# Rebuilding a three-helix minibinder around a tryptophan on an LprI-like domain

A tryptophan dominates this site. It belongs to the target, a lysozyme inhibitor LprI-like N-terminal domain-containing protein from Roseobacteraceae, and it offers a binder a broad aromatic surface beside a glycine-rich loop. The binder is an 86-residue minibinder. Every structure described here is a computed model, and every verdict on binding is a prediction that no experiment has tested.

Target sequence: MRIALLAVMLAGPVAAQERVFDASVAEACLESVGVSGAFEDCVGQAAERCMDETDGGQTTAGMSQCLQAEAQWWDTVLNATYGELLAFSKEADAANGVEVPSQETALRDMQRAWIGYRDAKCGFERSQWGRGSGAGPAVAACLMEETAQQARVLKSALPE

Starting binder: MNIKEIFKEFLDEMYEFVEEIAEFDEELASSLEELVEKFEEFIEELIEELEDDLEDPFPIRFVKFRQRMFKRKFMRKVNQHLRKNQ

Predicted structure:
Amino acid sequence: MRIALLAVMLAGPVAAQERVFDASVAEACLESVGVSGAFEDCVGQAAERCMDETDGGQTTAGMSQCLQAEAQWWDTVLNATYGELLAFSKEADAANGVEVPSQETALRDMQRAWIGYRDAKCGFERSQWGRGSGAGPAVAACLMEETAQQARVLKSALPE
Amino acid sequence: MNIKEIFKEFLDEMYEFVEEIAEFDEELASSLEELVEKFEEFIEELIEELEDDLEDPFPIRFVKFRQRMFKRKFMRKVNQHLRKNQ
Repeated sequence: MRIALLAVMLAGPVAAQERVFDASVAEACLESVGVSGAFEDCVGQAAERCMDETDGGQTTAGMSQCLQAEAQWWDTVLNATYGELLAFSKEADAANGVEVPSQETALRDMQRAWIGYRDAKCGFERSQWGRGSGAGPAVAACLMEETAQQARVLKSALPE
Repeated sequence: MNIKEIFKEFLDEMYEFVEEIAEFDEELASSLEELVEKFEEFIEELIEELEDDLEDPFPIRFVKFRQRMFKRKFMRKVNQHLRKNQ
């Protein structure tokens, strides 16, 4: 499971690799607040710093690249958390036996449905722009926000 | 409402929030006011550019997107400051 970020951004002329994106900004925020009510403060923080500090970061291309970088970081958080939660779910299934609904199956089903929802929602938001220059940043922001929220959902489900 | 009226309403909201914050933290309020002023200048230039740009069909939607991104930045600064002081 992963964000579908295989897009055109891998093309050679993009200066995205010179963008000032610092994942440690997002890492520090998340470490500090976890899944608490302050979690929303962490969403977008690294991308906004990237846009402020990168030459051209406030152009639509710069905004898109900074937001995509944070979306990608949230994808790594989501995938790591999913792996942890999957391991706990398998352990719970072994303890509970076959007569109860499988936690592993429910988790996999939820994530599969969530990927479909994310892609549809962000696709719909993209479509509202037609040929408008804001479409790139809007899609990137949508992906970043949705992925962060699902990472929070999975983190909240981990046993303490 | 036209794009300038939409932006004016947004600015009025932001400056009002700055004034509320100034009642208990003048340093934070001053920092936020600078943030709002820079955003105001940026968007005023953007609106003029969008009004002259025949190829961008969605100037109101673009300004609203920028306002949403700015408000997230503004509120983050407020919330993080308040949390550190508790």

The tryptophan is Trp129 of the target. In the starting model, three binder phenylalanines lay against it: Phe58, in the loop before the third helix, and Phe62 and Phe65 on that helix. Phe65 also reached the target's Met63, Pro137, Ala138 and Ala141. Nearby, the binder's Asp56 hydrogen-bonded to the target's Ser133.

Farther along, the target turns acidic, and the binder's third helix answered with positive charge. Arg68 and Arg72 formed salt bridges with the target's Glu145, Lys73 with Asp52, Arg76 with Glu48, and Arg83 with Asp41. This design was the first baseline. Each mutant below was compared with the baseline of its moment and replaced it only if it was predicted to bind better.

## D56Q, R72K and H81W

This mutant combined D56Q in the loop with R72K and H81W on the third helix, and it was predicted to impair binding. The baseline was kept. Asp56 had hydrogen-bonded to the target's Ser133, while Gln56 made no steady contact. Lys72 lost the salt bridge to Glu145 and only grazed Glu40 and Val43. Residue 81 touched nothing before or after. The lost polar contacts may explain the prediction, but the three changes cannot be separated.

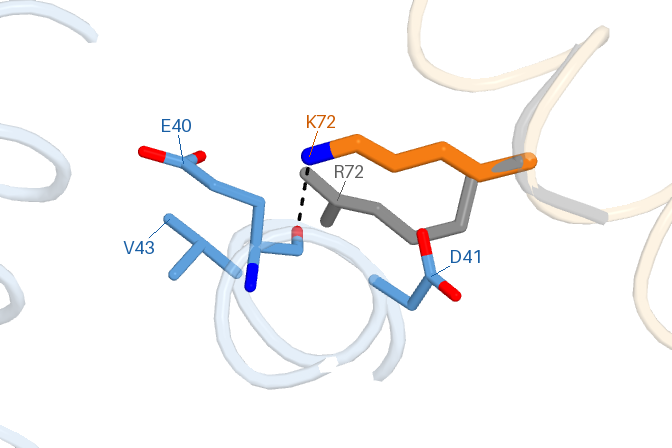
Close-up of R72K, with the old side chain gray, the new one orange and the target's Glu40, Asp41 and Val43 blue; the old binder is laid onto the new pose. These views use one predicted model apiece and draw its polar contacts as dashes; only those that persist from model to model count as bonds in the text.

## F65I, Q80K and R83K

Three changes on the third helix, F65I, Q80K and R83K, made up the next mutant, which was predicted to impair binding, so the baseline stood. The modelled binder also settled in a different pose. Phe65 had touched Trp129 and its apolar neighbors on the target; Ile65 met only Ala141 and Glu145. Lys83 no longer held the salt bridge that Arg83 had made with Asp41, and Lys80 found no steady partner. Isoleucine lacks an aromatic ring to set against Trp129, which may have contributed.

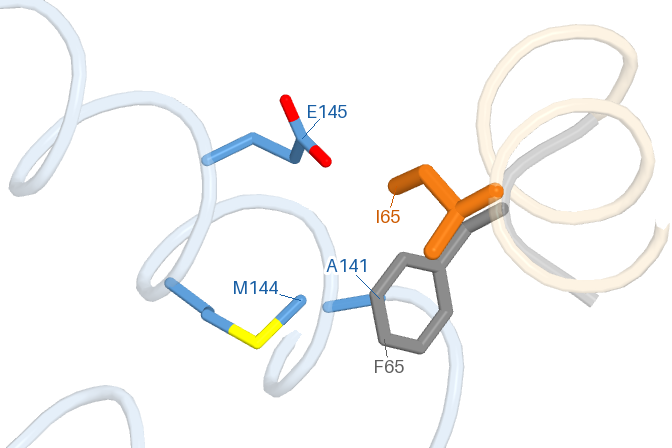
Close-up of F65I beside the target's Ala141, Met144 and Glu145, with the old binder laid onto the new pose.

## R72Q and K73E

R72Q and K73E altered neighboring positions on the third helix, and together they were predicted to impair binding severely. The baseline was unchanged. In it, Arg72 paired with the target's Glu145 and Lys73 with Asp52. The mutant's model was too uncertain for its contacts to be read. Charge suggests a reason: glutamine is neutral, and glutamate would be expected to repel an acidic surface.

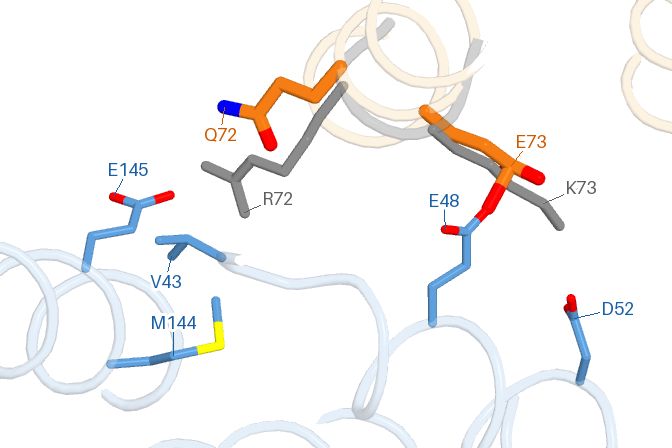
Close-up of R72Q and K73E, with the target's Val43, Glu48, Asp52, Met144 and Glu145.

## F58T and R76Y

With F58T in the loop and R76Y on the third helix, the mutant was predicted to impair binding, and the baseline remained in place. Phe58 had rested against the target's Trp129. Arg76 had done several jobs at once, with a salt bridge to Glu48, side-chain hydrogen bonds to the backbone of Asp41 and Val43, and contact with Gln45. The new contacts could not be read reliably. Threonine is smaller and not aromatic, and tyrosine lacks arginine's positive charge, so either change could have cost something.

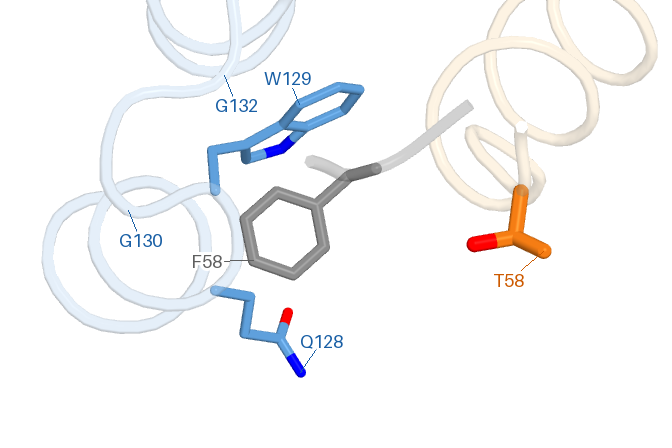
Close-up of F58T near the target's Gln128, Trp129, Gly130 and Gly132, with the mutant laid onto the earlier design's pose.

## R68I and R76T

This pair, R68I and R76T, took two arginines off the third helix and was predicted to impair binding severely. The baseline carried on as before. Arg68 had formed a salt bridge with the target's Glu145, and Arg76 had joined Glu48, Asp41 and Val43. No dependable contacts emerged for the replacements. Both new side chains are uncharged, a plausible handicap against acidic residues.

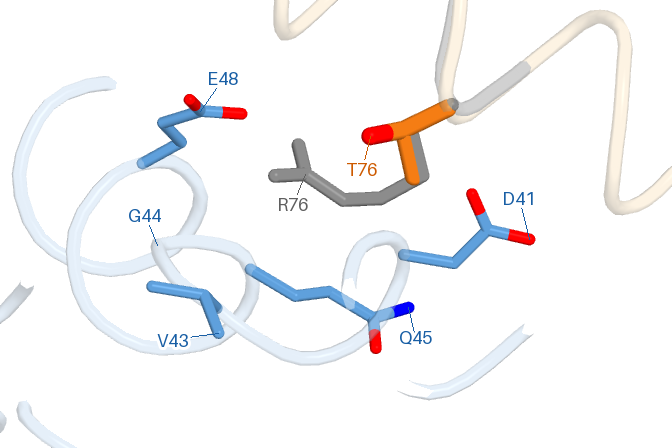
Close-up of R76T near the target's Asp41, Val43, Gly44, Gln45 and Glu48, with the mutant laid onto the earlier design's pose.

## D56K and F65V

D56K in the loop and F65V on the third helix were tried together, and the mutant was predicted to impair binding by a wide margin. It did not displace the baseline. There, Asp56 bonded to the target's Ser133, and Phe65 filled the area between Trp129, Met63, Pro137 and the two alanines. The mutant's own contacts were too uncertain to interpret. Valine is much smaller than phenylalanine and probably covers less of that apolar surface.

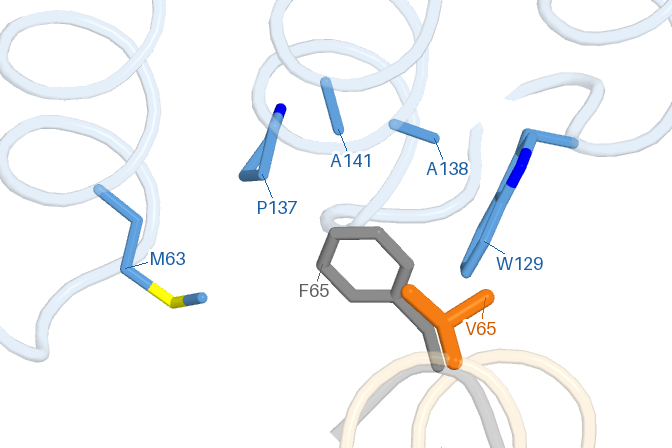
Close-up of F65V by the target's Met63, Trp129, Pro137, Ala138 and Ala141, with the mutant laid onto the earlier design's pose.

## D56Q and F58L

Here both changes, D56Q and F58L, fell in the loop, and the mutant was predicted to impair binding. The baseline held. Leu58 still touched the target's Trp129, as Phe58 had, but Gln56 again lacked the bond to Ser133. Elsewhere, Arg61 lost its hydrogen bond to the backbone of Gln128, Phe62 its contact with Gly134, and Phe65 its contact with Trp129. Losing the bond at position 56 may have loosened this end of the interface, though leucine's missing ring could also matter.

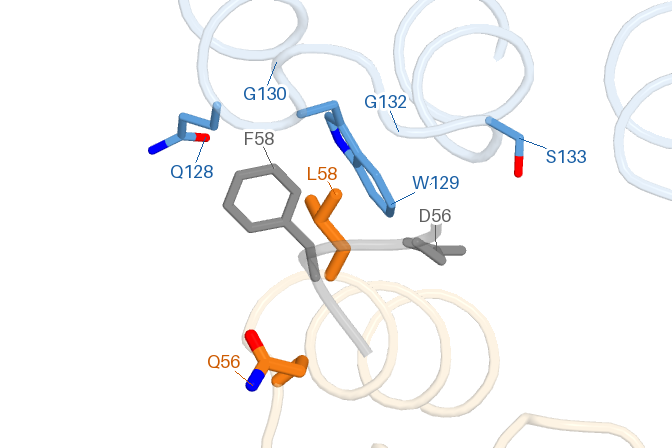
Close-up of F58L and D56Q, with the target's Gln128, Trp129, Gly130, Gly132 and Ser133.

## I6V and R72K

I6V, on the first helix, was paired with R72K on the third, and this mutant was predicted to improve binding. It became the new baseline. Residue 6 had no steady target contact either way. Lys72 kept the salt bridge to the target's Glu145 and added a side-chain hydrogen bond to the backbone of Val43. Pro57 also gained contact with Arg131, while Arg76 lost some contact with Asp41. Lysine keeps the positive charge that Glu145 favors. R72K had also appeared in a weaker-predicted mutant, where that salt bridge was absent, so its value seems to depend on the surrounding model.

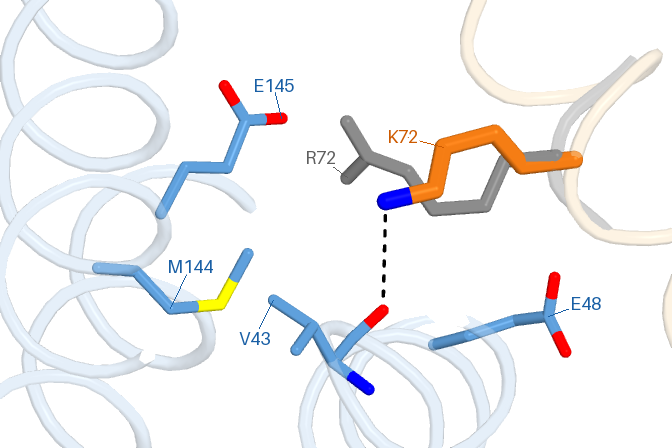
Close-up of R72K, with the target's Val43, Glu48, Met144 and Glu145.

## R66N, R76K and R83K

Three arginines of the third helix changed at once in R66N, R76K and R83K, and the mutant was predicted to impair binding severely. The baseline was retained. Its Arg66 hydrogen-bonded to the target's Gln58 and lay against Met63, Arg76 held Glu48, Asp41 and Val43, and Arg83 paired with Asp41. The replacements gave no trustworthy contacts. Two of them kept their charge, so charge alone does not explain the result; arginine's greater capacity for hydrogen bonding may matter.

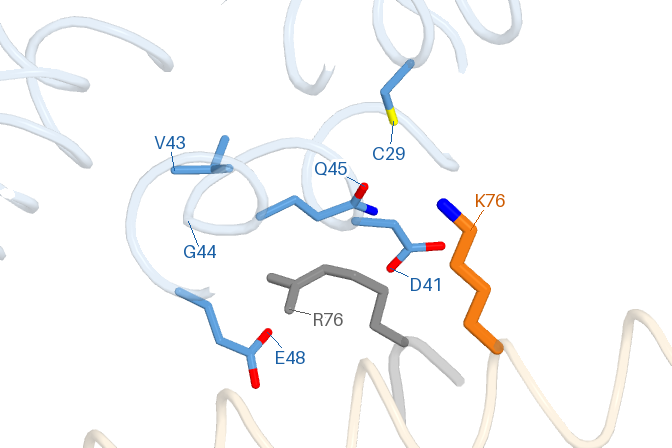
Close-up of R76K, with the target's Cys29, Asp41, Val43, Gly44, Gln45 and Glu48.

## K8D, F42L and F62Y

One change fell on each helix, K8D, F42L and F62Y, and the mutant was predicted to improve binding. It was adopted as the baseline. Tyr62 kept Phe62's contacts with the target's Thr60, Trp129 and Gly134 and added a hydrogen bond to Thr60. Leu42 touched Gln58 just as Phe42 had, and residue 8 stayed clear of the target. Asp56 gained a bond to the backbone of Ser133, while Phe65 lost touch with Met63. Tyrosine pairs an aromatic ring with a polar hydroxyl, which suits this mixed spot, although the other two changes may have helped.

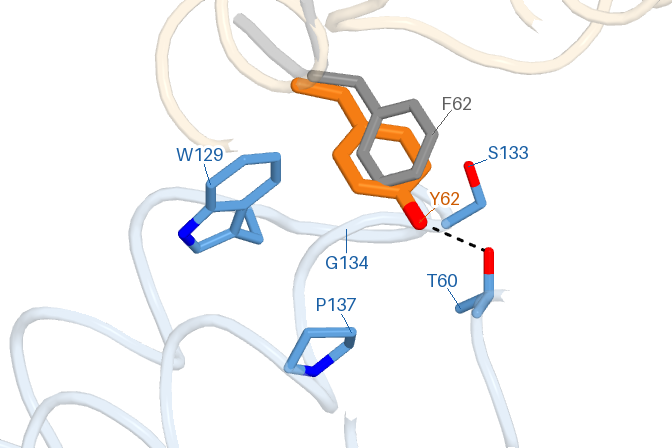
Close-up of F62Y, with the target's Thr60, Trp129, Ser133, Gly134 and Pro137.

## P57G, F65L and K73R

P57G in the loop joined F65L and K73R on the third helix, and this mutant was predicted to impair binding severely. The baseline did not move. Pro57 had touched the target's Arg131 and Gly132, Phe65 had covered Trp129 and its apolar neighbors, and Lys73 had sat by Glu48 while bridging to Asp52. The mutant's contacts were not resolved with confidence. Leucine is apolar but not aromatic, a possible drawback beside Trp129; arginine kept the charge at 73, so that change is harder to judge.

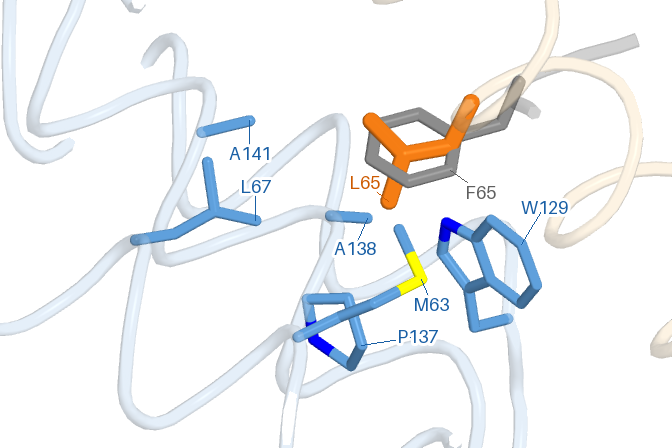
Close-up of F65L, with the target's Met63, Leu67, Trp129, Pro137, Ala138 and Ala141.

## D56Y and P57S

Two adjacent loop changes, D56Y and P57S, gave a mutant predicted to impair binding severely, and the baseline stayed. Asp56 had bonded to Ser133, including its backbone, and Pro57 had touched Arg131 and Gly132. Neither Tyr56 nor Ser57 kept a steady contact with the target, and Tyr62 lost its hydrogen bond to Thr60. Tyrosine is bulkier than aspartate and carries no charge, so it may fit poorly here.

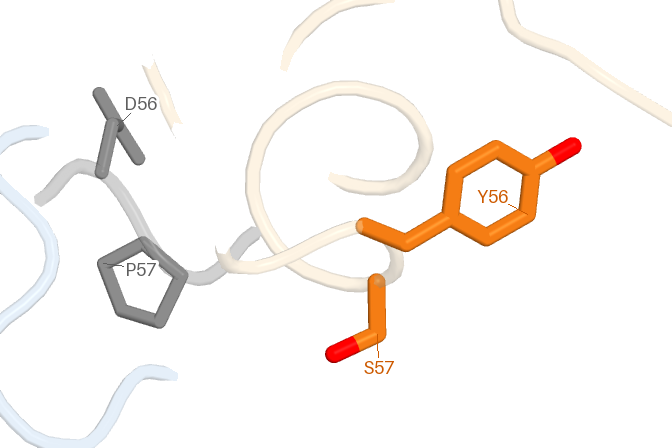
Close-up of P57S and D56Y, with the old binder laid onto the new pose and no target residue close enough to be drawn.

## L50E and K73E

L50E on the second helix was combined with K73E on the third, and the mutant was predicted to impair binding severely. The baseline was left alone. Leu50 had made only slight contact with the target's Ser133, and Glu50 made none that lasted. Glu73 stayed against Glu48 but now placed a negative charge close to both Glu48 and Asp52, where Lys73 had formed a salt bridge. Repulsion between like charges is the likeliest reason.

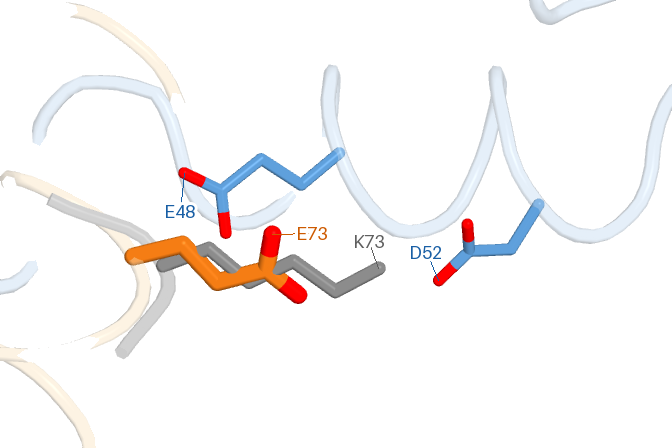
Close-up of K73E, with the target's Glu48 and Asp52.

## R68H and N79Y

Both changes, R68H and N79Y, sat on the third helix, and the mutant was predicted to leave binding about the same. It was not carried forward. His68 lost the salt bridge that Arg68 had made with the target's Glu145, while residue 79 touched Asp41 only lightly before and after. Lys72 also bridged to Glu145 in the baseline, which may have made Arg68's charge less necessary.

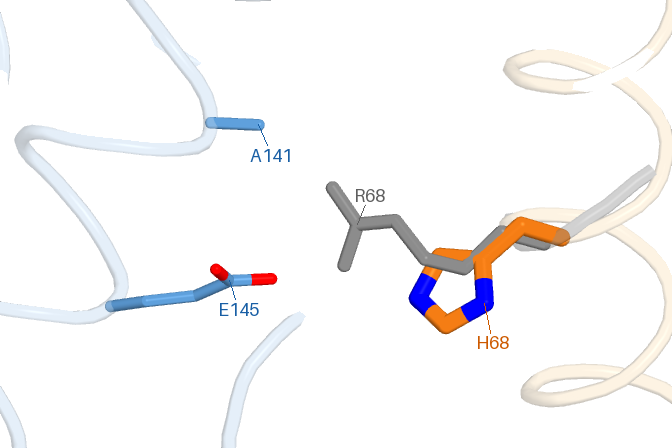
Close-up of R68H, with the target's Ala141 and Glu145.

## L50M and Y62R

L50M on the second helix and Y62R on the third were predicted to impair binding, and the baseline survived. Arg62 still touched the target's Trp129 and bonded to Ser133, but the contacts with Thr60 and Gly134 were gone. Asp56 lost its bonds to Ser133, and Pro57 its contact with Arg131. Met50 made no steady contact. Arginine has no aromatic ring, which may leave it less suited than tyrosine to this place.

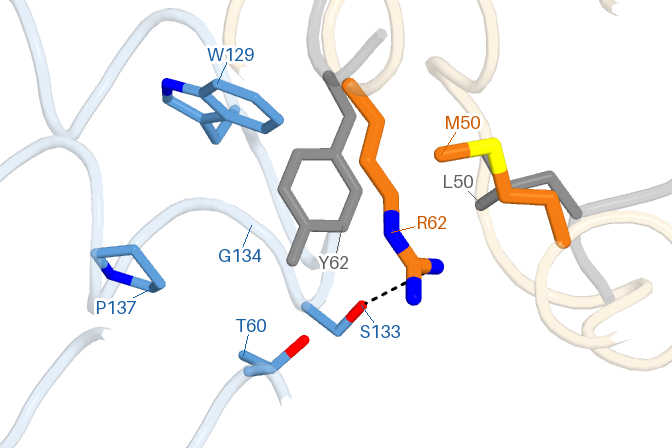
Close-up of Y62R and L50M, with the target's Thr60, Trp129, Ser133, Gly134 and Pro137.

## F58E, F65Y and R83K

F58E in the loop, with F65Y and R83K on the third helix, formed a mutant predicted to impair binding severely. The baseline was not replaced. Phe58 and Phe65 had both lain against the target's Trp129, and Arg83 had paired with Asp41. The new contacts could not be established. A charged glutamate is a poor match for an aromatic face, and tyrosine brings a polar hydroxyl into a largely apolar area; either might have contributed.

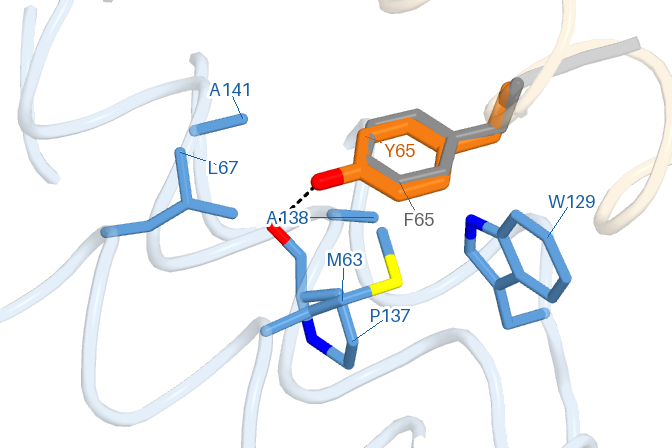
Close-up of F65Y, with the target's Met63, Leu67, Trp129, Pro137, Ala138 and Ala141.

## I21V and R68W

I21V on the first helix accompanied R68W on the third, and the mutant was predicted to improve binding, so it became the baseline. Trp68 gave up the salt bridge to the target's Glu145 but lay against both Ala141 and Glu145. Residue 21 made no steady contact in either version. Tyr62 gained contact with Met63, while Arg66 lost its bond to the backbone of Gln58. Tryptophan's large apolar surface probably suits Ala141, though I21V cannot be ruled out as a contributor.

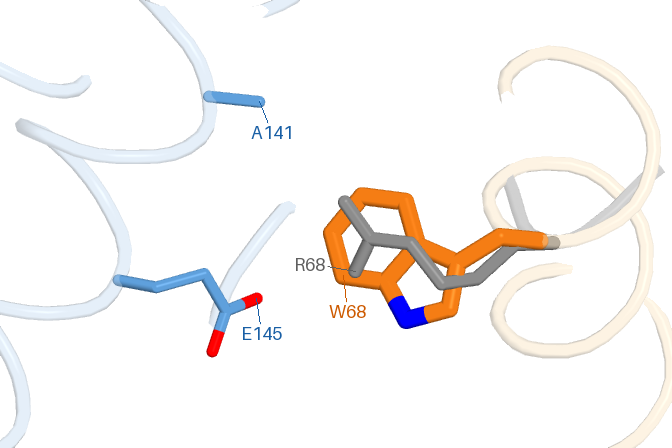
Close-up of R68W, with the target's Ala141 and Glu145.

## The best design

That mutant was the best of the series, and it was predicted to bind far better than the starting design. It carried I6V, K8D, I21V, F42L, F62Y, R68W and R72K.

Final binder: MNIKEVFDEFLDEMYEFVEEVAEFDEELASSLEELVEKFEELIEELIEELEDDLEDPFPIRYVKFRQWMFKKKFMRKVNQHLRKNQ

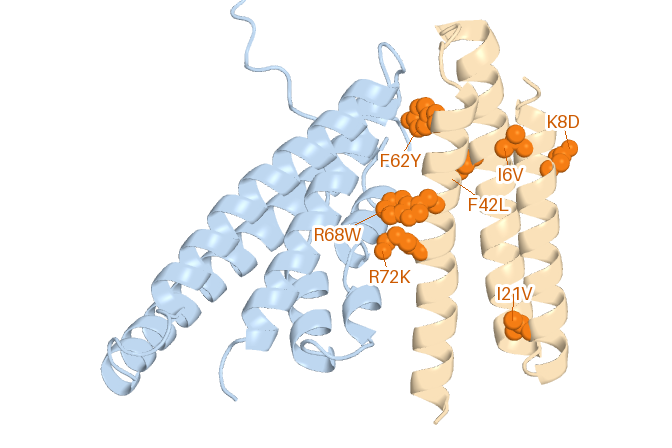
The whole final complex, with the target pale blue, the binder pale orange and the side chains that differ from the start shown as orange spheres.

## What this target wants from a binder

Around the target's Trp129, the predictions favor aromatic side chains. Position 65 looks best as phenylalanine: isoleucine, valine, leucine and tyrosine all appeared in mutants with weaker predicted binding, though always alongside other changes. Phenylalanine is also favored at 58, with the same caveat for threonine, leucine and glutamate. At 62, tyrosine appears to suit the mixed surface of Thr60 and Trp129, and arginine looks less suitable.

At the nearby loop, the predictions favor aspartate at 56, where it can bond to Ser133. Glutamine, lysine and tyrosine all accompanied predicted losses. Proline at 57 is the safer choice over glycine or serine, although neither was tested alone.

Along the acidic stretch, the predictions favor positive charge. Lysine at 73 faces Glu48 and Asp52, and glutamate there is the clearest thing to avoid. Arginine at 76 reaches Glu48, Asp41 and Val43, and no substitute for it was predicted to help. Arginine at 83 should probably stay as well, since every mutant with lysine there was predicted to be weaker, always in company. Lysine at 72 can serve Glu145 and Val43 together.

Charge is not needed everywhere. At 68, histidine was predicted to be neutral and tryptophan favorable, each with a partner change, so a broad apolar surface beside Ala141 may be worth more than a second salt bridge to Glu145. The changes at 6, 8 and 21 touched nothing on the target, and the contacts do not show whether they mattered.